# Mutating an antibody Fv against a DUF1858 protein

The target is a DUF1858 domain-containing protein from Katanobacteria.

Target sequence: MKKKPFVKITKDVNLADLVFKYPDVAEVLLDYGLHCVSCIASGFDTLGIGAKMHGMSDSEIDEMMGRVNEFIEYGE

Starting Fv, with each chain numbered sequentially: VH: EVQLVESGGDLVKPGGSLKLSCAASGFTSDYDLMSWVRQTPDKRLEWVATISDDGSYTYYPDTVKGRFTISRDNAKNTLYLQMSSLKSEDTAMYYCTRLGDSGDVNILGMEYWGQGTSVTVSS VL: NIMMTQSPSSLAVSAGEKVTMNCKSSQSLLNEYKGKYVLAWYQQKPGQSPKLLIYWASTRYSGVPDRFTGSGSGTDFTLTISSVQTEDLAVYYCHQMGSFPTPTFGGGTKLEIK

This is the structural model for those sequences.
Amino acid sequence: MKKKPFVKITKDVNLADLVFKYPDVAEVLLDYGLHCVSCIASGFDTLGIGAKMHGMSDSEIDEMMGRVNEFIEYGE
Amino acid sequence: EVQLVESGGDLVKPGGSLKLSCAASGFTSDYDLMSWVRQTPDKRLEWVATISDDGSYTYYPDTVKGRFTISRDNAKNTLYLQMSSLKSEDTAMYYCTRLGDSGDVNILGMEYWGQGTSVTVSS
Amino acid sequence: NIMMTQSPSSLAVSAGEKVTMNCKSSQSLLNEYKGKYVLAWYQQKPGQSPKLLIYWASTRYSGVPDRFTGSGSGTDFTLTISSVQTEDLAVYYCHQMGSFPTPTFGGGTKLEIK
Repeated sequence: MKKKPFVKITKDVNLADLVFKYPDVAEVLLDYGLHCVSCIASGFDTLGIGAKMHGMSDSEIDEMMGRVNEFIEYGE
Repeated sequence: EVQLVESGGDLVKPGGSLKLSCAASGFTSDYDLMSWVRQTPDKRLEWVATISDDGSYTYYPDTVKGRFTISRDNAKNTLYLQMSSLKSEDTAMYYCTRLGDSGDVNILGMEYWGQGTSVTVSS
Repeated sequence: NIMMTQSPSSLAVSAGEKVTMNCKSSQSLLNEYKGKYVLAWYQQKPGQSPKLLIYWASTRYSGVPDRFTGSGSGTDFTLTISSVQTEDLAVYYCHQMGSFPTPTFGGGTKLEIK
């Protein structure tokens, strides 16, 4: 019997799809000042691009992605 | 060592088409946004288009939406601007630009500019 | 869309003089994550492409001389050149990139040396 592995979320994830599948991830994004509704309404479609245009550096985005994946893995 | 080199500017008649290219080199960031910015004869700067790092998302002002298409070929490190239905108002120097992230500091500004390529739309 | 207004449109000064030019946005440029304003200044010398001078309203880009100072907050921003040199002859543009969907530029301030 195979269990489906956890699929790591990357910065290229569609932001609306991420929030739809994992609504509580919005709490993690708020720690970085990312208001998911505002980013989606502004037309930034991936988490990474939205974060970049919101002023996050590459290393801050990588840290955030680590926290997002940790939250998804342990918060289920 | 970062370089952006535009090409393809020309004299064209109204209603014509033109494709601009920008050869990019010296970049290593995974999060780059690239843009076209034009400078009209009165020296005003106008944003024309932006494309995401993988090319999946494009953004345009209303002034060019539906007439211009930005694209990129990451295997060739090249940015493109396909222009159609050209108007006299599109006469400008067209610059290729890249969003800056020097030293892992998000600049939120256009750190790198090419030399520009001149487009003239005239009868 | 955020409108950017620069003043004056042009000015002329003697070398060694202090120059101040202004940029006003139609809405706040505050980035709440960084606590700073998303405003950049560019210098375009005759026959050249624009070059980044200042970002985040007040941070000098690498290699920019100390005589260039960016300041301001909210909607009102200033570029100051403390002692103008002859090589500072250029058009200076302000630019916002903080409020999606559209980055916008000011109309420019032309600096001439008498």

Every structure and outcome here comes from computational prediction, and none from a laboratory measurement.

Round 1 makes heavy Y31H and heavy Y57S, and the modelled interface improves. Heavy Tyr31 lies against target Lys11, Lys52 and Asp58 and hydrogen bonds to Asp62, while histidine finds no lasting contact. At heavy position 57, tyrosine rests on target Asp45 and Thr46, and the smaller serine adds a hydrogen bond to Asp45. A short hydroxyl side chain may suit this acidic loop, although the two effects cannot be separated. Both mutations enter the parent sequence, the best design so far.

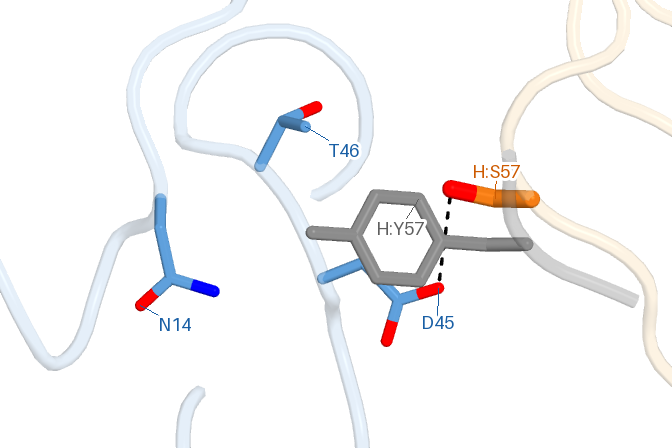
Heavy Y57S near target Asn14, Asp45 and Thr46, with the old side chain gray, the new one orange and the target blue. In every panel, a dashed line is a polar contact in that particular model; the discussion ignores those that don't recur across predictions.

Round 2, heavy S102Q with heavy L108I, is predicted to weaken binding greatly. Heavy Ser102 only grazes target Asp58, and glutamine holds no contact. Heavy Leu108 touches target Met53 and Gly55, whereas isoleucine reaches only Met53. Light Tyr33 also loses its hold on target Glu60. Isoleucine branches closer to the backbone and might shift the heavy CDR3 loop, but either mutation could be responsible. Neither is kept.

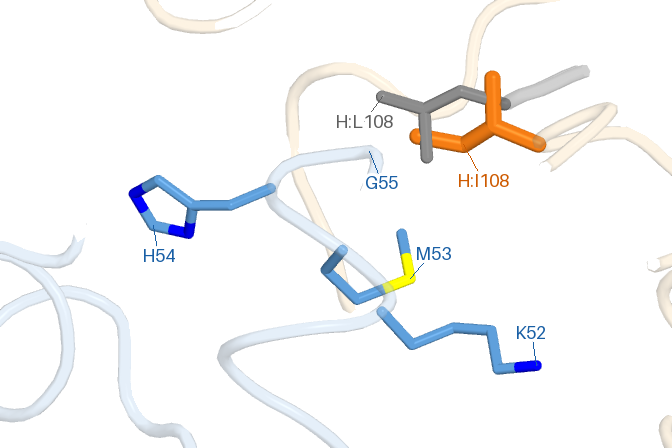
Heavy L108I beside target Lys52, Met53, His54 and Gly55.

With heavy D54M and heavy Y59Q in round 3, the modelled interface deteriorates. Methionine removes a negative charge near target Asp12 and settles against target Asp45, adding a backbone hydrogen bond. However, heavy Tyr59 has its own hydrogen bond to Asp45, which glutamine does not replace. That loss may outweigh the relief of charge repulsion, and the parent sequence stands.

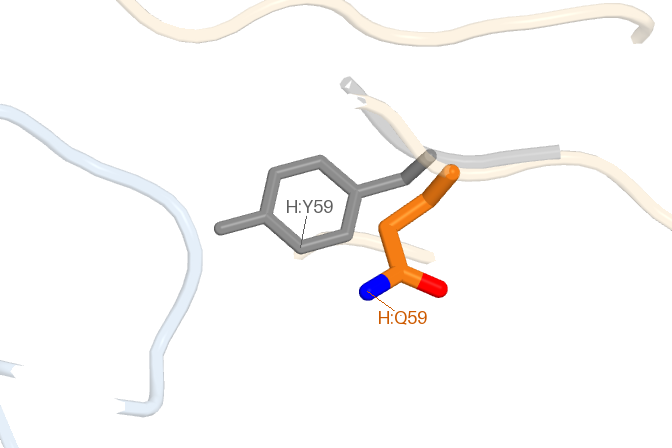
Heavy Y59Q, with the old binder laid onto the new pose and no target residue near enough to draw.

Round 4 pairs heavy S52M with heavy S102K and is predicted to weaken binding. Methionine touches target Ile49 just as serine does, so its extra bulk finds no new partner. The lysine makes no steady contact, despite nearby target Asp58. Meanwhile, heavy Asp53 loses its salt bridge to target Lys11, a plausible source of the decline. The pair is dropped.

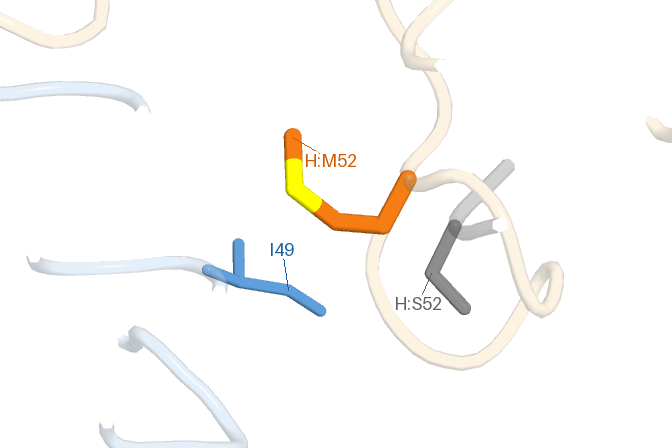
Heavy S52M next to target Ile49.

In round 5, heavy V105P, N106F and L108V make the modelled interface deteriorate sharply. The variant cannot be placed reliably on the target, so only the old contacts offer clues. Heavy Asn106 hydrogen bonds to the backbone of target Lys52 and Met56, which a phenylalanine side chain cannot do. Valine shortens the side chain covering target Met53, and proline may constrain the loop where heavy Val105 brushes target Ser57. All three are discarded.

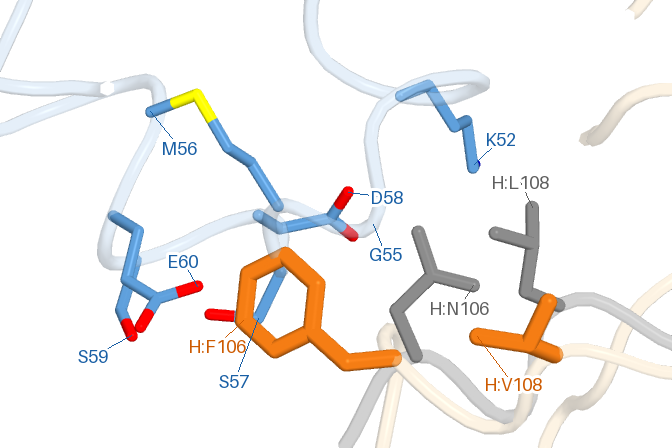
Heavy N106F and L108V laid onto the earlier design's pose, near target Lys52 and Gly55 through Glu60.

Round 6 combines heavy S57G, heavy V105N and light Y33L, and predicted binding is much weaker. Glycine gives up the serine's hydrogen bond to target Asp45, and the new asparagine finds no stable partner. Light Tyr33 sits among target Tyr32, His54, Met56 and Glu60, hydrogen bonding to Glu60, while leucine keeps only Tyr32. Losing polar contacts on both chains probably contributes, and the parent sequence is unchanged.

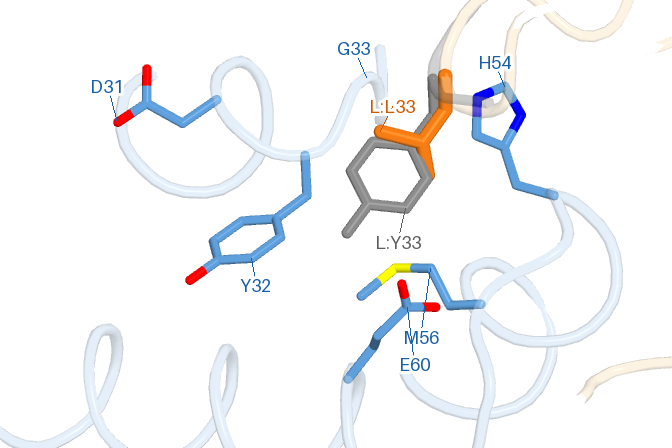
Light Y33L among target Tyr32, His54, Met56 and Glu60.

Heavy Y59R and heavy N106F follow in round 7, and the modelled interface deteriorates severely. No dependable binding arrangement emerges. The mutations replace the tyrosine bonded to target Asp45 and the asparagine bonded to the target backbone. Heavy N106F is shared with round 5, which makes it a suspect, though neither round tests it alone. Neither mutation carries forward.

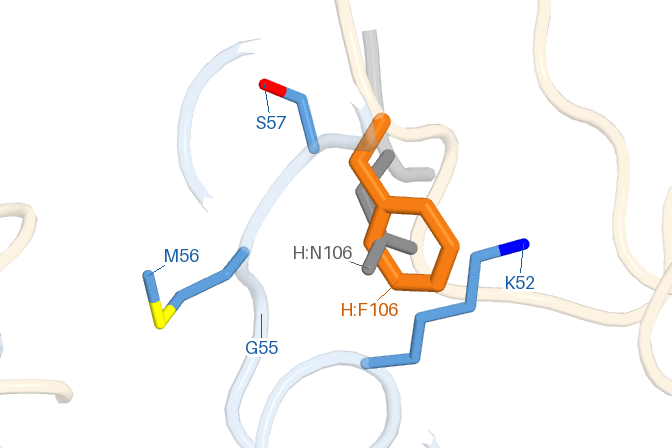
Heavy N106F beside target Lys52, Gly55, Met56 and Ser57.

Round 8 introduces heavy S52R, light Y33R and light F100Y, which together are predicted to weaken binding drastically. The variant's position is too uncertain to read new contacts. In the parent sequence, heavy Ser52 touches target Ile49, light Phe100 covers target Phe44, Ile49 and Met53, and light Tyr33 bonds to target Glu60. A bulky charge and an extra hydroxyl around that hydrophobic patch could be costly, but the cause is unresolved. The set is rejected.

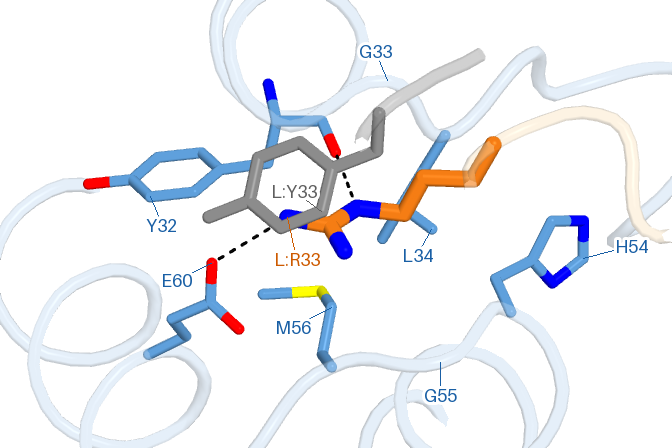
Light Y33R near target Tyr32, His54, Met56 and Glu60.

The mutations in round 9 are heavy D53N and light F100E, and the modelled interface deteriorates. Neutral asparagine loses the salt bridge to target Lys11. Glutamate only skims target Phe44 and Met53, as might be expected of a charge facing an oily surface. Heavy Asp101 gains a salt bridge to target Lys52 but also approaches the negative target Asp58. This apparently falls short of compensating, and the parent sequence stays.

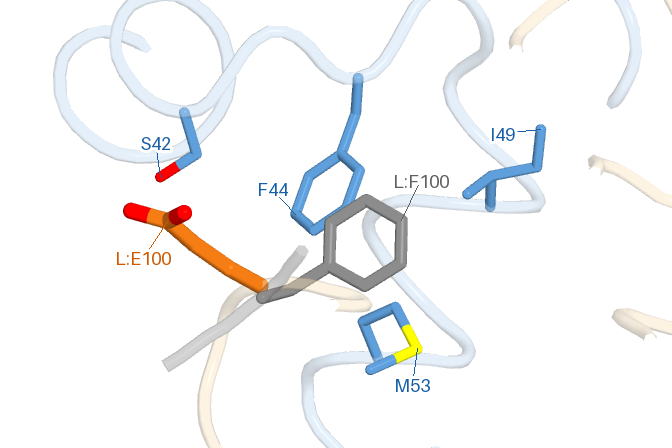
Light F100E with target Ser42, Phe44, Ile49 and Met53.

Round 10 tests heavy N106S with light F100G, giving a large predicted loss of binding. Serine bonds to the backbone of target Gly55 in place of the asparagine's bonds to Lys52 and Met56. Glycine removes the ring from the hydrophobic patch altogether. Heavy Leu108 also leaves target Met53, and light Tyr33 leaves target Met56, suggesting a wider loosening. Both mutations are set aside.

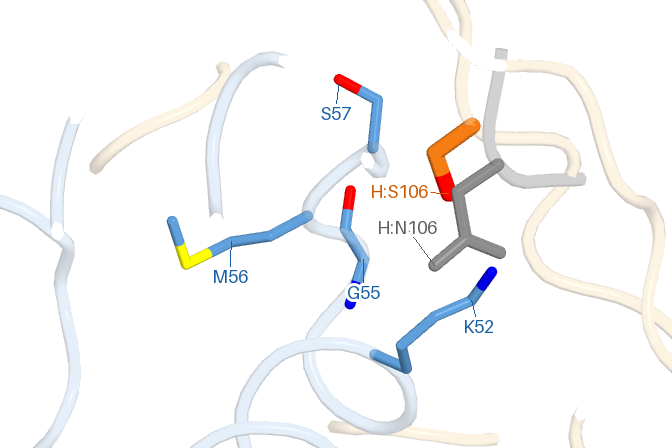
Heavy N106S alongside target Lys52, Gly55, Met56 and Ser57.

Round 11 brings heavy D54S and heavy G103Y and is predicted to strengthen binding. Heavy Asp54 puts a negative charge near target Asp12, whereas serine hydrogen bonds to it, and heavy Ser56 now does too. Heavy Gly103 has only glancing contacts. The tyrosine lies against target Asp58, Ser59 and Asp62, hydrogen bonds to Asp62, and pairs its backbone with that of Asp58 and Ser59. Either site could supply the gain, and both mutations join the parent sequence.

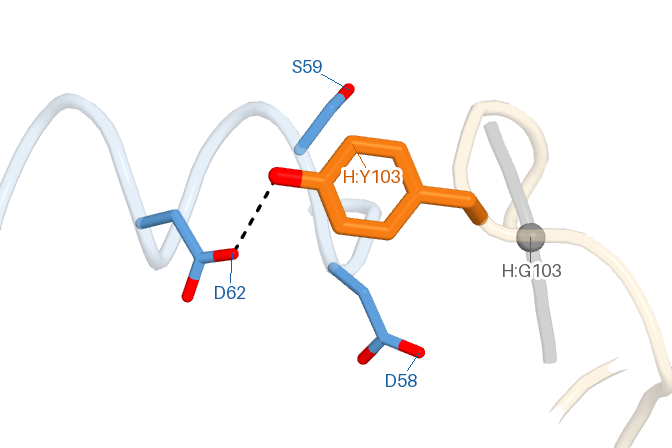
Heavy G103Y near target Asp58, Ser59 and Asp62.

With heavy L108D and light M97Y in round 12, the modelled interface deteriorates markedly. Both original side chains rest against target Met53. Aspartate loses that contact and tyrosine scarcely keeps it, consistent with this methionine preferring nonpolar neighbors. Farther away, heavy Ser56 and Ser57 lose their hydrogen bonds to target Asp12 and Asp45, respectively. Neither mutation is retained.

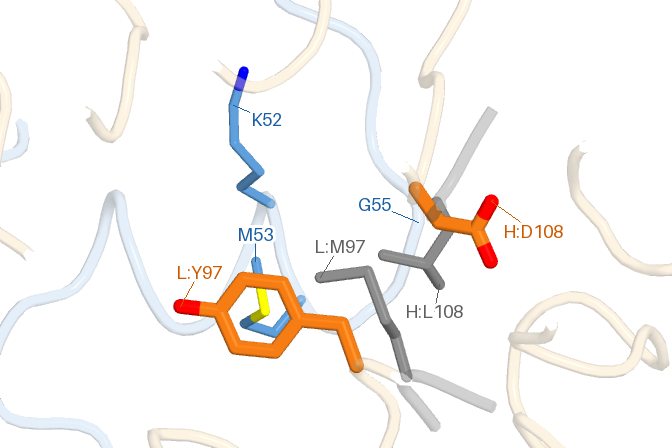
Heavy L108D and light M97Y around target Lys52, Met53 and Gly55.

Round 13 applies heavy S54D and heavy S102G, and predicted binding weakens. Restoring aspartate puts like charges together again and removes the hydrogen bonds from heavy Ser54 and Ser56 to target Asp12. Heavy position 102 stays marginal as either residue, so repulsion is the likelier explanation, although glycine could also loosen its loop. The parent sequence keeps its serines.

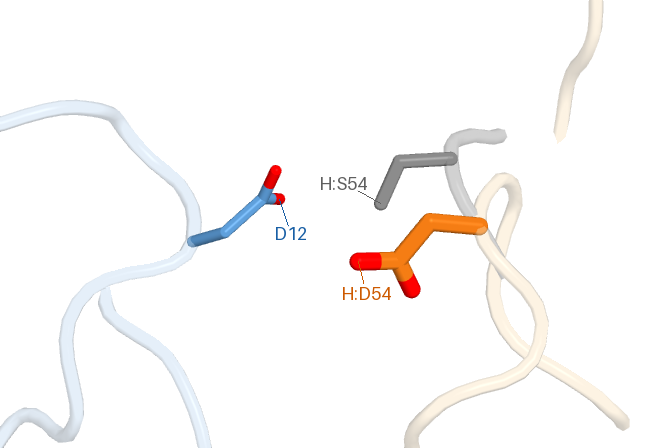
Heavy S54D next to target Asp12.

In round 14, heavy S52N, heavy Y103D and light Y33R improve the modelled interface. Heavy Asn52 makes fuller contact with target Ile49. Heavy Asp103 loses the contact with target Asp62 and brings its charge near target Asp58, yet retains the backbone bonds to Asp58 and Ser59. Light Arg33 hydrogen bonds to the backbone of target Tyr32 and takes over the salt bridge to target Glu60 from light Lys34. Its presence here suggests that round 8 suffered from the accompanying mutations or the different background. All three enter the parent sequence.

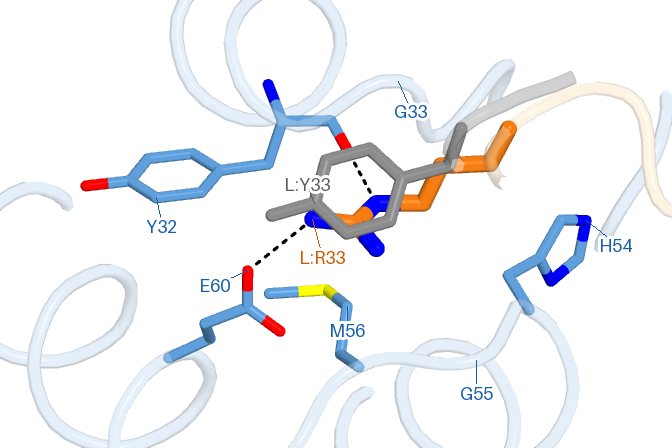
Light Y33R with target Tyr32, His54, Gly55, Met56 and Glu60.

Round 15 joins heavy Y59Q to light F100E and is predicted to weaken binding. Glutamine touches target Phe44 but gives up the tyrosine's hydrogen bond to Asp45. Glutamate holds none of the ring's contacts with target Phe44, Ile49 and Met53. These losses echo rounds 3 and 9, strengthening the case for both aromatic residues, which stay in place.

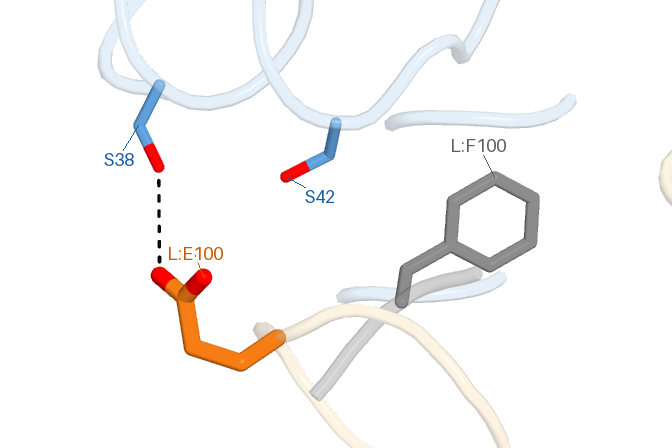
Light F100E near target Ser38 and Ser42, with the old binder laid onto the new pose.

Heavy D32Q and light R33Y make up round 16, and the modelled interface deteriorates. Glutamine escapes repulsion from target Asp58 and hydrogen bonds to it and to target Lys52, but sacrifices the salt bridge to Lys52. Tyrosine likewise trades a salt bridge for a hydrogen bond at target Glu60, although light Lys34 regains its own bridge there. The parent sequence's charge pairs may be better placed, and neither mutation is adopted.

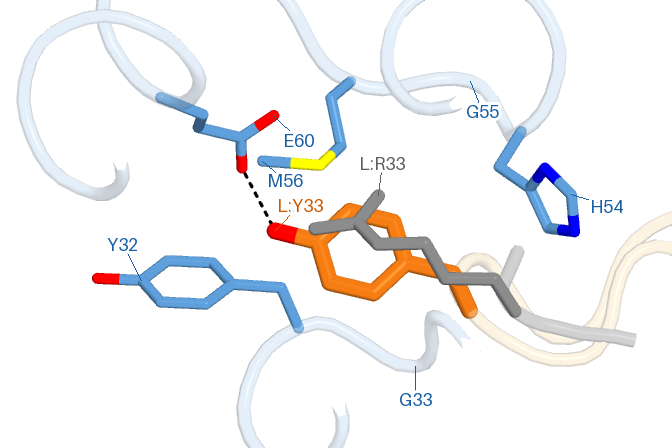
Light R33Y among target Tyr32, His54, Met56 and Glu60.

The best design is therefore the one from round 14, with a confidently modelled interface that is greatly improved over the start. It carries heavy Y31H, S52N, D54S, Y57S and G103D, plus light Y33R.

Final sequence: VH: EVQLVESGGDLVKPGGSLKLSCAASGFTSDHDLMSWVRQTPDKRLEWVATINDSGSSTYYPDTVKGRFTISRDNAKNTLYLQMSSLKSEDTAMYYCTRLGDSDDVNILGMEYWGQGTSVTVSS VL: NIMMTQSPSSLAVSAGEKVTMNCKSSQSLLNERKGKYVLAWYQQKPGQSPKLLIYWASTRYSGVPDRFTGSGSGTDFTLTISSVQTEDLAVYYCHQMGSFPTPTFGGGTKLEIK

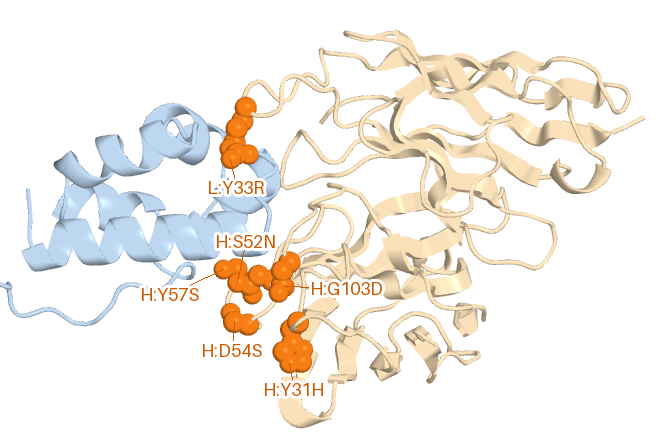
The final complex, with the target pale blue, the binder pale orange and side chains that differ from the start as orange spheres.

Because the mutations always come in groups, preferences at single positions are inferences. The predictions favor nonpolar cover for target Phe44, Ile49 and Met53, supplied by light Phe100 and heavy Leu108. Beside that patch, they favor hydrogen bonds to the target backbone, from the amide of heavy Asn106 and the main chain of heavy position 103, where tyrosine and aspartate both serve.

Around this core, the predictions favor hydroxyl groups facing the target's loop aspartates: heavy Ser54 and Ser56 at Asp12, and heavy Ser57 and Tyr59 at Asp45. They also favor opposite charges, with heavy Asp53 at target Lys11, heavy Asp32 at target Lys52, and light Arg33 at target Glu60. The changes to avoid are acids against the hydrophobic patch, aspartate at heavy position 54, loss of the rings at heavy position 59 or light position 100, and replacement of heavy Asn106 or Leu108.